Designing a minibinder for ThiS adenylyltransferase

A lone cysteine sits on a helix at one edge of the binding site on sulfur carrier protein ThiS adenylyltransferase. Beside it, the target's strands and loops present a mixture of hydrophobic and charged side chains. The starting binder was a 75-residue pair of helices, and each variant was compared with the best design so far, called the reference. All gains, losses and neutral results described here were computed rather than measured, as were the structures.

Target sequence: MREEDVIHQNRFIRQQGLVPHEPLSQLTVTVIGVGAIGRQVALQLAAMGARRLQLIDFDEVDLSNVTTQGYRHRDIGRSKVDVMQEAIRDLDAEIEVVNINDRYRFRMEIGDAVFCCVDSISDRSAIWRTVKDRCQFWADGRMLGETLRVLTATDAVSREHYSSTLFPQQEAQAGSCTSRSTIYAASIAAGLMLHQFTRWLRGIEVDHDVLLNLMAGEYVTDLEQRKEFDADRHHS

Starting binder: MSEEVMREVTEQFAIAAMWLADEFSGKVGLYEKGMISEEKFRRAAERFEEHAERLVEKYLRYVEQYLEDREREGR

Predicted structure:
Amino acid sequence: MREEDVIHQNRFIRQQGLVPHEPLSQLTVTVIGVGAIGRQVALQLAAMGARRLQLIDFDEVDLSNVTTQGYRHRDIGRSKVDVMQEAIRDLDAEIEVVNINDRYRFRMEIGDAVFCCVDSISDRSAIWRTVKDRCQFWADGRMLGETLRVLTATDAVSREHYSSTLFPQQEAQAGSCTSRSTIYAASIAAGLMLHQFTRWLRGIEVDHDVLLNLMAGEYVTDLEQRKEFDADRHHS
Amino acid sequence: MSEEVMREVTEQFAIAAMWLADEFSGKVGLYEKGMISEEKFRRAAERFEEHAERLVEKYLRYVEQYLEDREREGR
Repeated sequence: MREEDVIHQNRFIRQQGLVPHEPLSQLTVTVIGVGAIGRQVALQLAAMGARRLQLIDFDEVDLSNVTTQGYRHRDIGRSKVDVMQEAIRDLDAEIEVVNINDRYRFRMEIGDAVFCCVDSISDRSAIWRTVKDRCQFWADGRMLGETLRVLTATDAVSREHYSSTLFPQQEAQAGSCTSRSTIYAASIAAGLMLHQFTRWLRGIEVDHDVLLNLMAGEYVTDLEQRKEFDADRHHS
Repeated sequence: MSEEVMREVTEQFAIAAMWLADEFSGKVGLYEKGMISEEKFRRAAERFEEHAERLVEKYLRYVEQYLEDREREGR
């Protein structure tokens, strides 16, 4: 196929240069949990051009998921992974979707990239213990009310940092924010995770611990530029 | 701004502060294990201070709004 023909017929033309089509098309991507964050991650992966998706979730759609996760009222009582497979195939029928209507188990095959969208530190820790040496890209999305954290692991330093965030004391906090979920906060968290994934696909520096406090408008990254050398990069 | 809203705002900022501190605590661990340089560690500490100051500054704007609303209502 000539390059000209691909561009003319290619639904990805508007993301060219930002999302590397070829590397993405060669990956199997696993999404663990298709709740508030994970549903958005899976749909965006499909839209961006992922060709092989594995979805792992044991839950059925309930009434609150309509508001917080964007499932439809007619989906209530259906398996989340089955509803997700249907939605992805409506978007692009050529995408291979493997549904696992179960919780993650260490014997399962997993993809080259893993998006962990479960909601407890204990679940994250159990999965991480068995996956950390079996995938090339790991992302974890966390949401408490309108405060968001996205963690990624792609090398030894980032894996060590990520491991340090898995302490159960974060689950001991009680309060109304720990039970709050909004579709807009979840959508933002998903977008942040996918942004790091596209940086990794492009071979540019990944920000391994991103914090966003929506109430403060405060975005915290590791990629801040050193200002004392921004003009000429002198050494005095 | 109602008392309930002010309590929710305070809880959100408390969570933000907790995760900011946890991020820096991770850097302490990396430094202790020799996985980042002293220079990188000092930069992380400076960034932590900057973000902590901004977090407090933004939170105090909500406190000021709450106090203004109460004064306007004669409370």

Below, residues numbered up to 75 belong to the binder, and higher numbers to the target. In the starting model, the binder's first helix laid Gln12 against the target's Gly145 to Thr147, and Trp19 across the neighbouring strands. The second helix ran along the stretch from Met215 to Glu224.

The first variant put leucine in place of Phe13, asparagine in place of Ser25 and isoleucine in place of Leu55, for a large predicted loss. Phe13 had rested on the target's Met215 and Ala216, while the other two made little or no contact. Losing the aromatic ring is a plausible cause, but the binder could not be placed reliably, and the mutations were not separated.

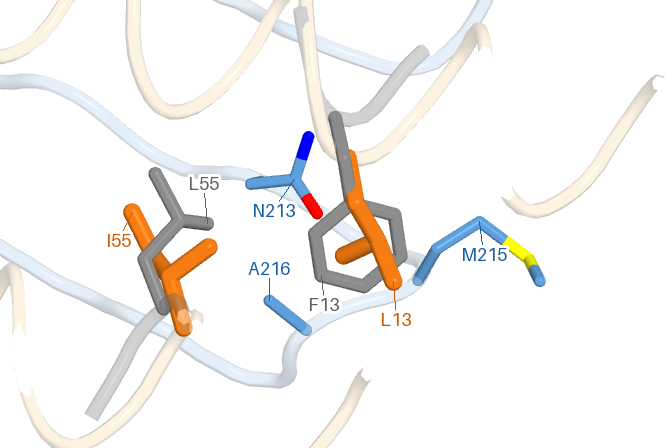
Leucine in place of Phe13 and isoleucine in place of Leu55, with old side chains gray, new ones orange and the target's Asn213, Met215 and Ala216 blue. These views use one predicted model apiece and draw its polar contacts as dashes; the description keeps to bonds found in a majority of the models.

Lysine in place of Glu23 brought a large predicted gain. The glutamate had sat close to two other negative charges, the target's Asp209 and Asp222. Lysine formed a salt bridge with Asp222, hydrogen-bonded to the backbone of Asp209 and lay against Leu211 and Val220. It apparently turned repulsion into attraction while adding packing, and this variant became the reference.

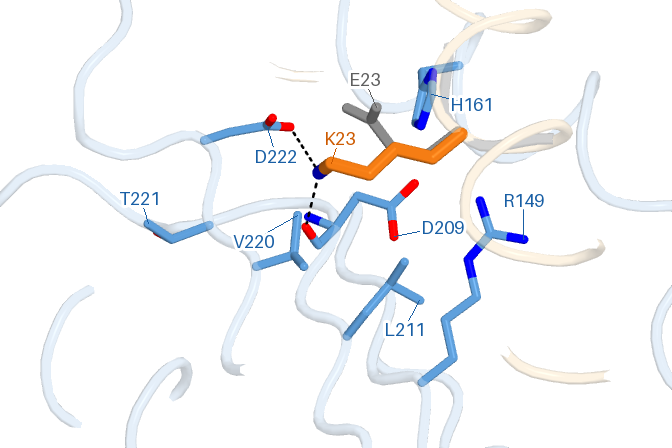
Lysine in place of Glu23, among the target's Asp209, Leu211, Val220 and Asp222.

Isoleucine in place of Gly29, asparagine in place of Arg47 and phenylalanine in place of Tyr62 were together predicted to be neutral. Asn47 gained a hydrogen bond to the backbone of Thr221, Phe62 gave one up at Met215, and Ile29 only grazed Ser164. The reference stayed as it was.

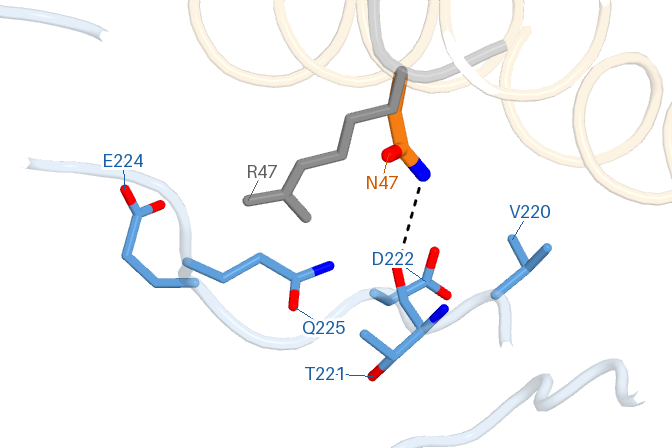
Asparagine in place of Arg47, near the target's Thr221 and Asp222.

With isoleucine in place of Lys23, serine in place of Lys27 and glutamine in place of Arg47, the prediction was a large loss. Both lysines had formed salt bridges with Asp222. Ile23 kept some packing and Gln47 met Leu223, but Ser27 made no lasting contact. Leaving the acidic patch without its positive partners probably did the damage.

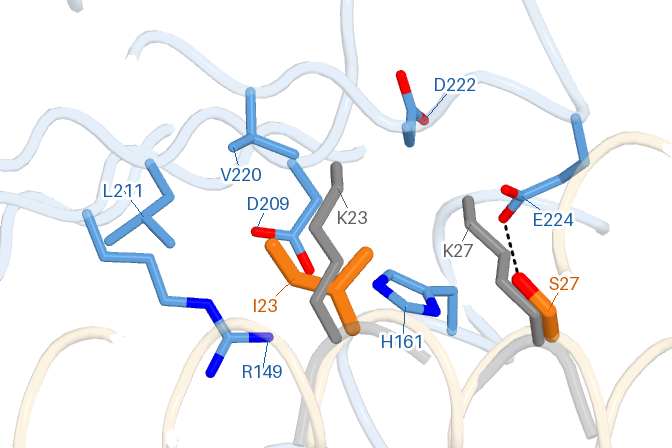
Isoleucine in place of Lys23 and serine in place of Lys27, with the target's His161, Asp209 and Asp222.

Tryptophan in place of Val9, leucine in place of Glu11 and asparagine in place of Ser37 produced a large predicted loss. Trp9 settled on Met215 and Ala216 while Phe13 lost those same contacts, suggesting that one ring displaced the other. Leu11 still touched the target's cysteine, Cys177, but lacked the glutamate's hydrogen bond to Ser176. Position 37 stayed off the interface.

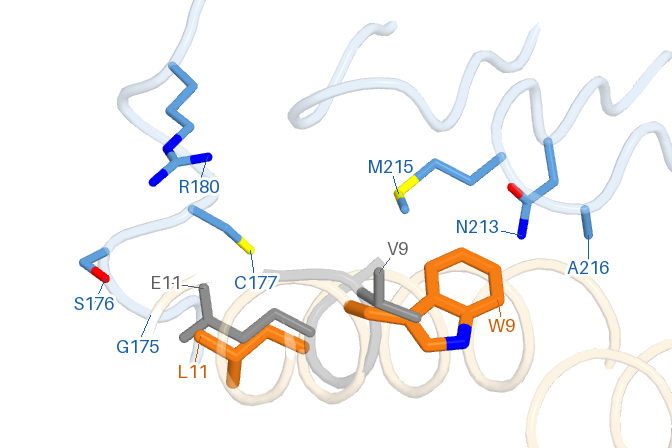
Tryptophan in place of Val9 and leucine in place of Glu11, with the target's Ser176, Cys177, Met215 and Ala216.

Next came isoleucine in place of both Glu11 and Trp19, with histidine in place of Lys33, and the predicted loss was large. Trp19 had spread over the target's strands, including Arg142, Met143, Leu148 and Arg149, whereas isoleucine reached only Leu144, Thr147 and Leu211. Position 11 also let go of the target, and position 33 lost its salt bridge with Glu160, so all three may have contributed.

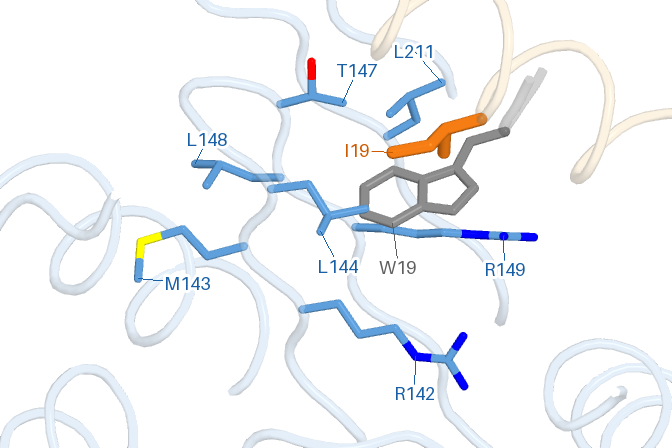
Isoleucine in place of Trp19, over the target's Leu144, Thr147, Arg149 and Leu211.

Threonine in place of Ala21, glutamate in place of Leu60 and alanine in place of Val63 gave a predicted gain. None of these positions touched the target consistently before or after, so the contacts do not explain it. All three mutations joined Lys23 in the reference.

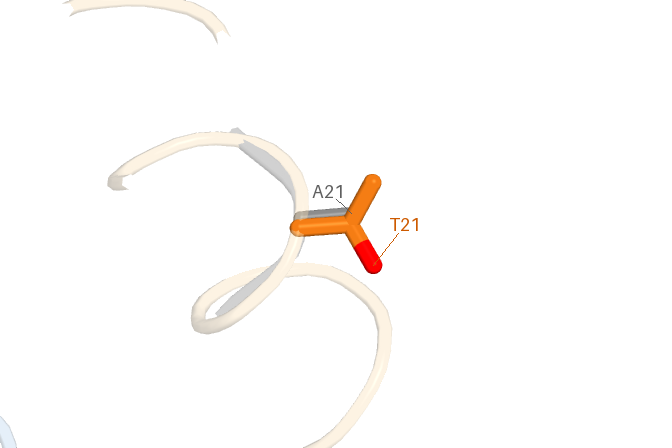
Threonine in place of Ala21, with no target residue near enough to show.

Asparagine in place of Arg47, now alone, left the prediction essentially unchanged and was not kept. The hydrogen bond to the backbone of Thr221 appeared again, perhaps offset by the disappearance of a salt bridge between the binder's Arg43 and the target's Glu224.

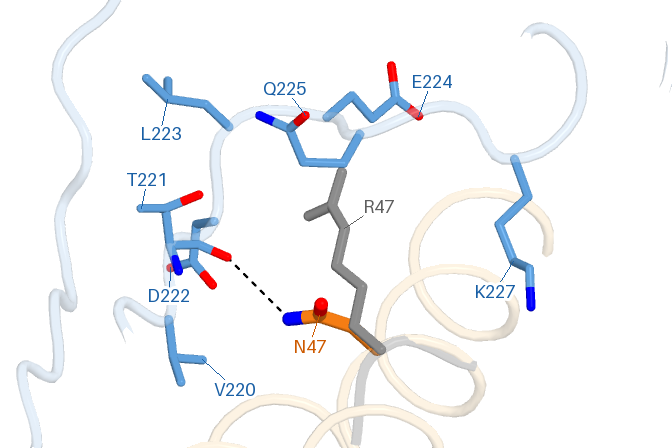
Asparagine in place of Arg47, beside the target's Thr221, Asp222 and Glu224.

Valine in place of Trp19 led to a predicted loss. The small side chain retained only Thr147, Arg149 and Leu211, and Gln12 lost part of its hold on Gly145 to Thr147. This single mutation suggests that the broad indole ring both covered the strands and helped seat the rest of the helix.

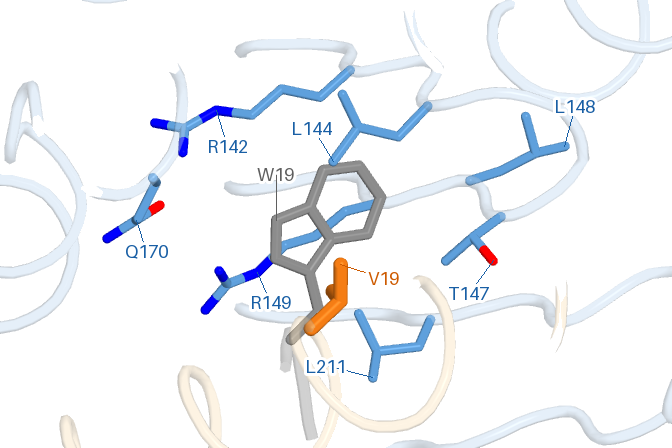
Valine in place of Trp19, with the target's Arg142, Thr147, Arg149 and Leu211.

Phenylalanine in place of Tyr62 made no appreciable predicted difference, and the reference stood. The ring still leaned on Met215, so the hydroxyl's hydrogen bond to that residue's backbone seemed dispensable.

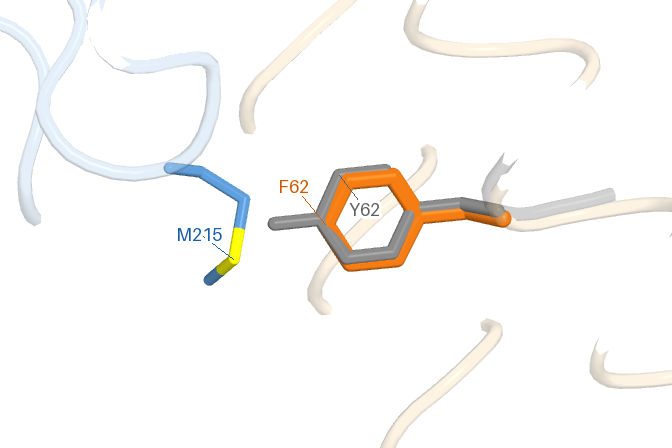
Phenylalanine in place of Tyr62, next to the target's Met215.

Combining valine in place of Ile15, aspartate in place of Met35 and tryptophan in place of Arg47 caused a large predicted loss. Ile15 had nestled against Leu144, Thr147 and Cys177, and Met35 against Val157 and Glu160, while Arg47 had made only glancing contact. Reduced packing, a new negative charge near Glu160 or the bulky tryptophan could each have hurt, but no dependable bound structure emerged to tell them apart.

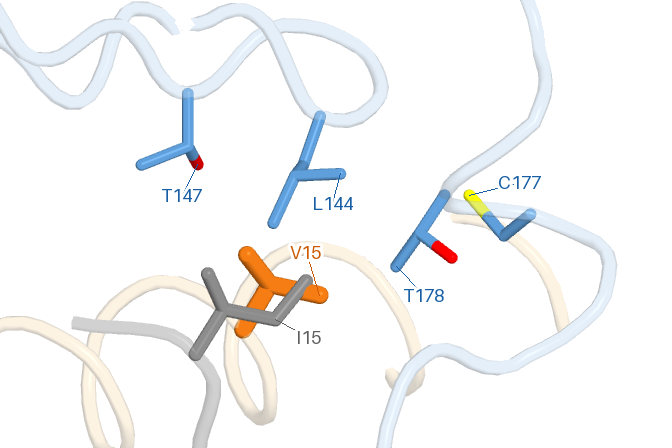
Valine in place of Ile15, with the target's Leu144, Thr147 and Cys177.

Alanine in place of Val9, leucine in place of Ala16 and asparagine in place of Arg47 came out neutral in the prediction and were set aside. Ala9 barely reached Met215, Leu16 added Glu218 to its contact with Asn213, and Asn47 again bonded to Thr221, while Trp19 slipped off Met143. There appeared to be room at position 16, with no evident reward for filling it in this combination.

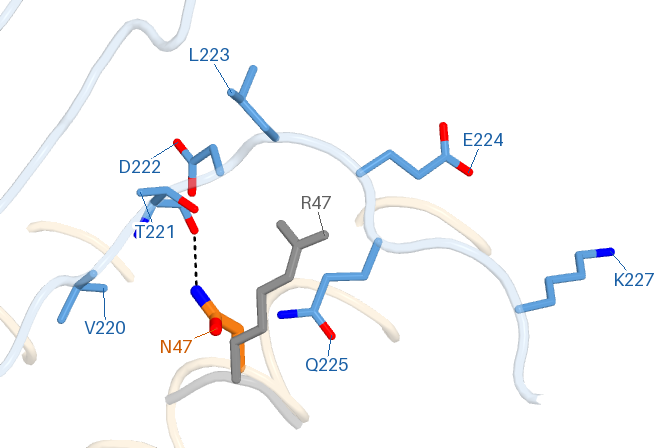
Asparagine in place of Arg47, alongside the target's Val220 to Gln225.

For proline in place of Glu46, the result was a predicted loss. Neither residue held on to the target, but proline lacks the backbone hydrogen that a helix needs. A distorted second helix could explain why contacts vanished elsewhere: His51 with Glu218, Lys27 with His161 and Trp19 with Met143.

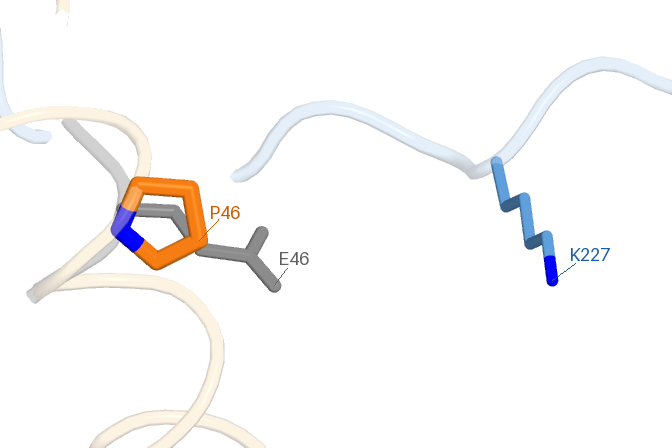
Proline in place of Glu46, with the target's Lys227.

Leucine in place of Arg43 was predicted to be neutral and was not carried forward. It traded the salt bridge with Glu224 for packing against Gln225, which suggests that this charge pair was not essential.

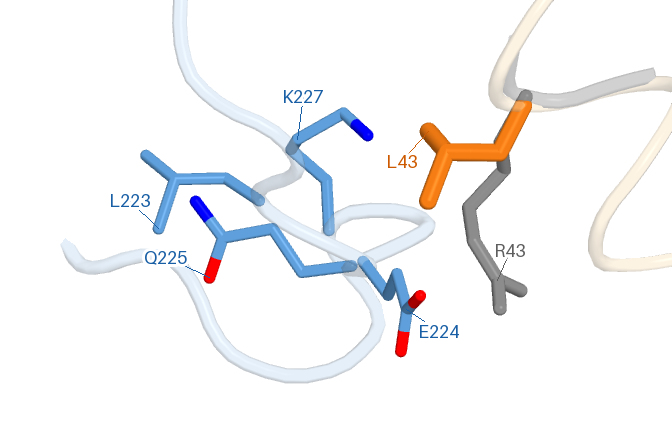
Leucine in place of Arg43, near the target's Glu224 and Gln225.

With lysine in place of Arg47, the prediction stayed about level and the reference was retained. Lysine hydrogen-bonded to the backbones of Thr221 and Leu223, where arginine had only brushed the target. As with asparagine, extra bonds to this loop seemed to count for little.

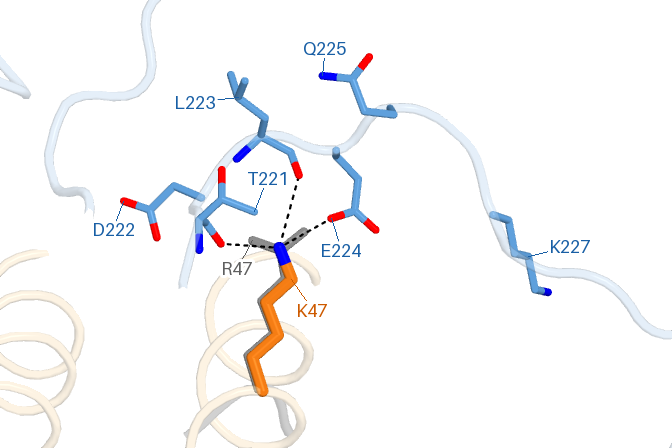
Lysine in place of Arg47, near the target's Thr221 and Leu223.

Glutamate in place of Arg7, alanine in place of Val9 and serine in place of Ala52 yielded a predicted gain and entered the reference. Ala9 now sat against Met215, positions 7 and 52 stayed clear of the target, and His51 lost its packing on Glu218. These contacts explain little, and Ala9, also part of an earlier neutral variant, cannot be given the credit.

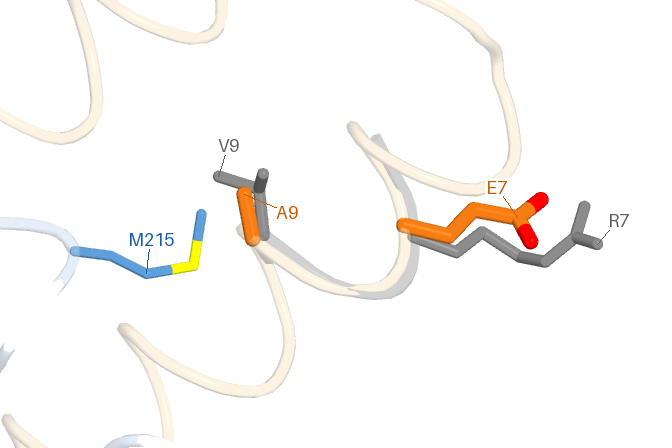
Glutamate in place of Arg7 and alanine in place of Val9, with the target's Met215.

Lysine in place of Gln12 resulted in a predicted loss. Glutamine had hydrogen-bonded to the backbones of Glu146 and Thr147 and to the threonine's side chain. Lysine exchanged that network for a salt bridge with Glu146. An amide can both donate and accept hydrogen bonds, which probably suited this turn better than a charged group that only donates.

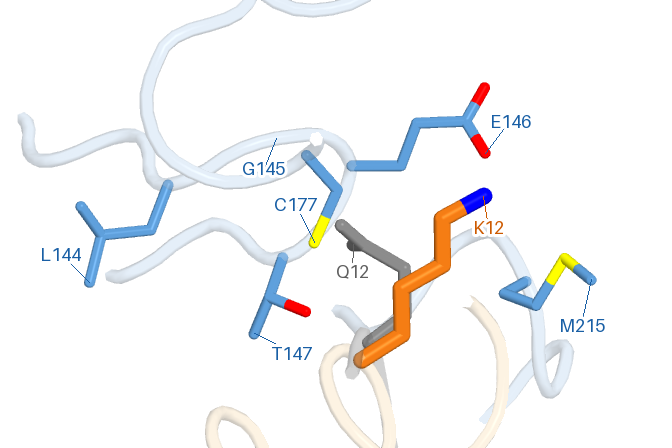
Lysine in place of Gln12, with the target's Gly145, Glu146, Thr147 and Met215.

The best design overall therefore kept Gln12 and carried Glu7, Ala9, Thr21, Lys23, Ser52, Glu60 and Ala63. It showed a large predicted gain over the start, with a confidently modelled interface.

Final binder: MSEEVMEEATEQFAIAAMWLTDKFSGKVGLYEKGMISEEKFRRAAERFEEHSERLVEKYERYAEQYLEDREREGR

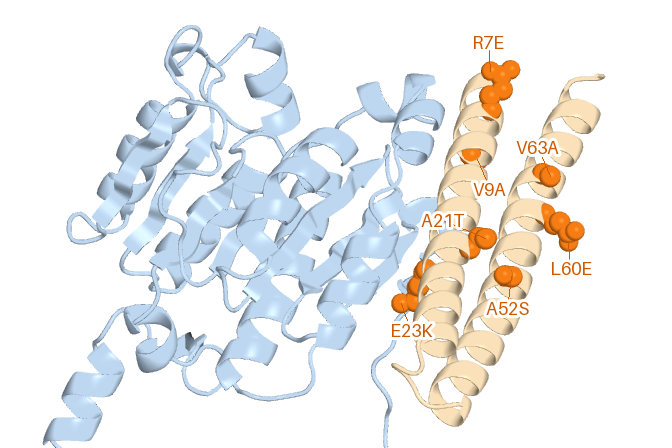
The final complex, with the target pale blue, the binder pale orange and side chains that differ from the start as orange spheres.

The predictions favored, most clearly, positive charge facing the target's Asp209 and Asp222: lysine at binder position 23, probably supported by Lys27. They also favored a broad aromatic ring at 19 to cover the strands, and glutamine at 12 to bond with Glu146 and Thr147. Evidence from combined mutations pointed more tentatively to keeping hydrophobic Phe13, Ile15 and Met35, along with Glu11 and Lys33. Positions 43, 47 and 62 tolerated the single replacements tried, and some gains involved positions outside the interface. The choices to avoid were an acid at 23, a small branched residue at 19, lysine at 12, proline within the second helix and, probably, a bulky residue at 9 that competes with Phe13.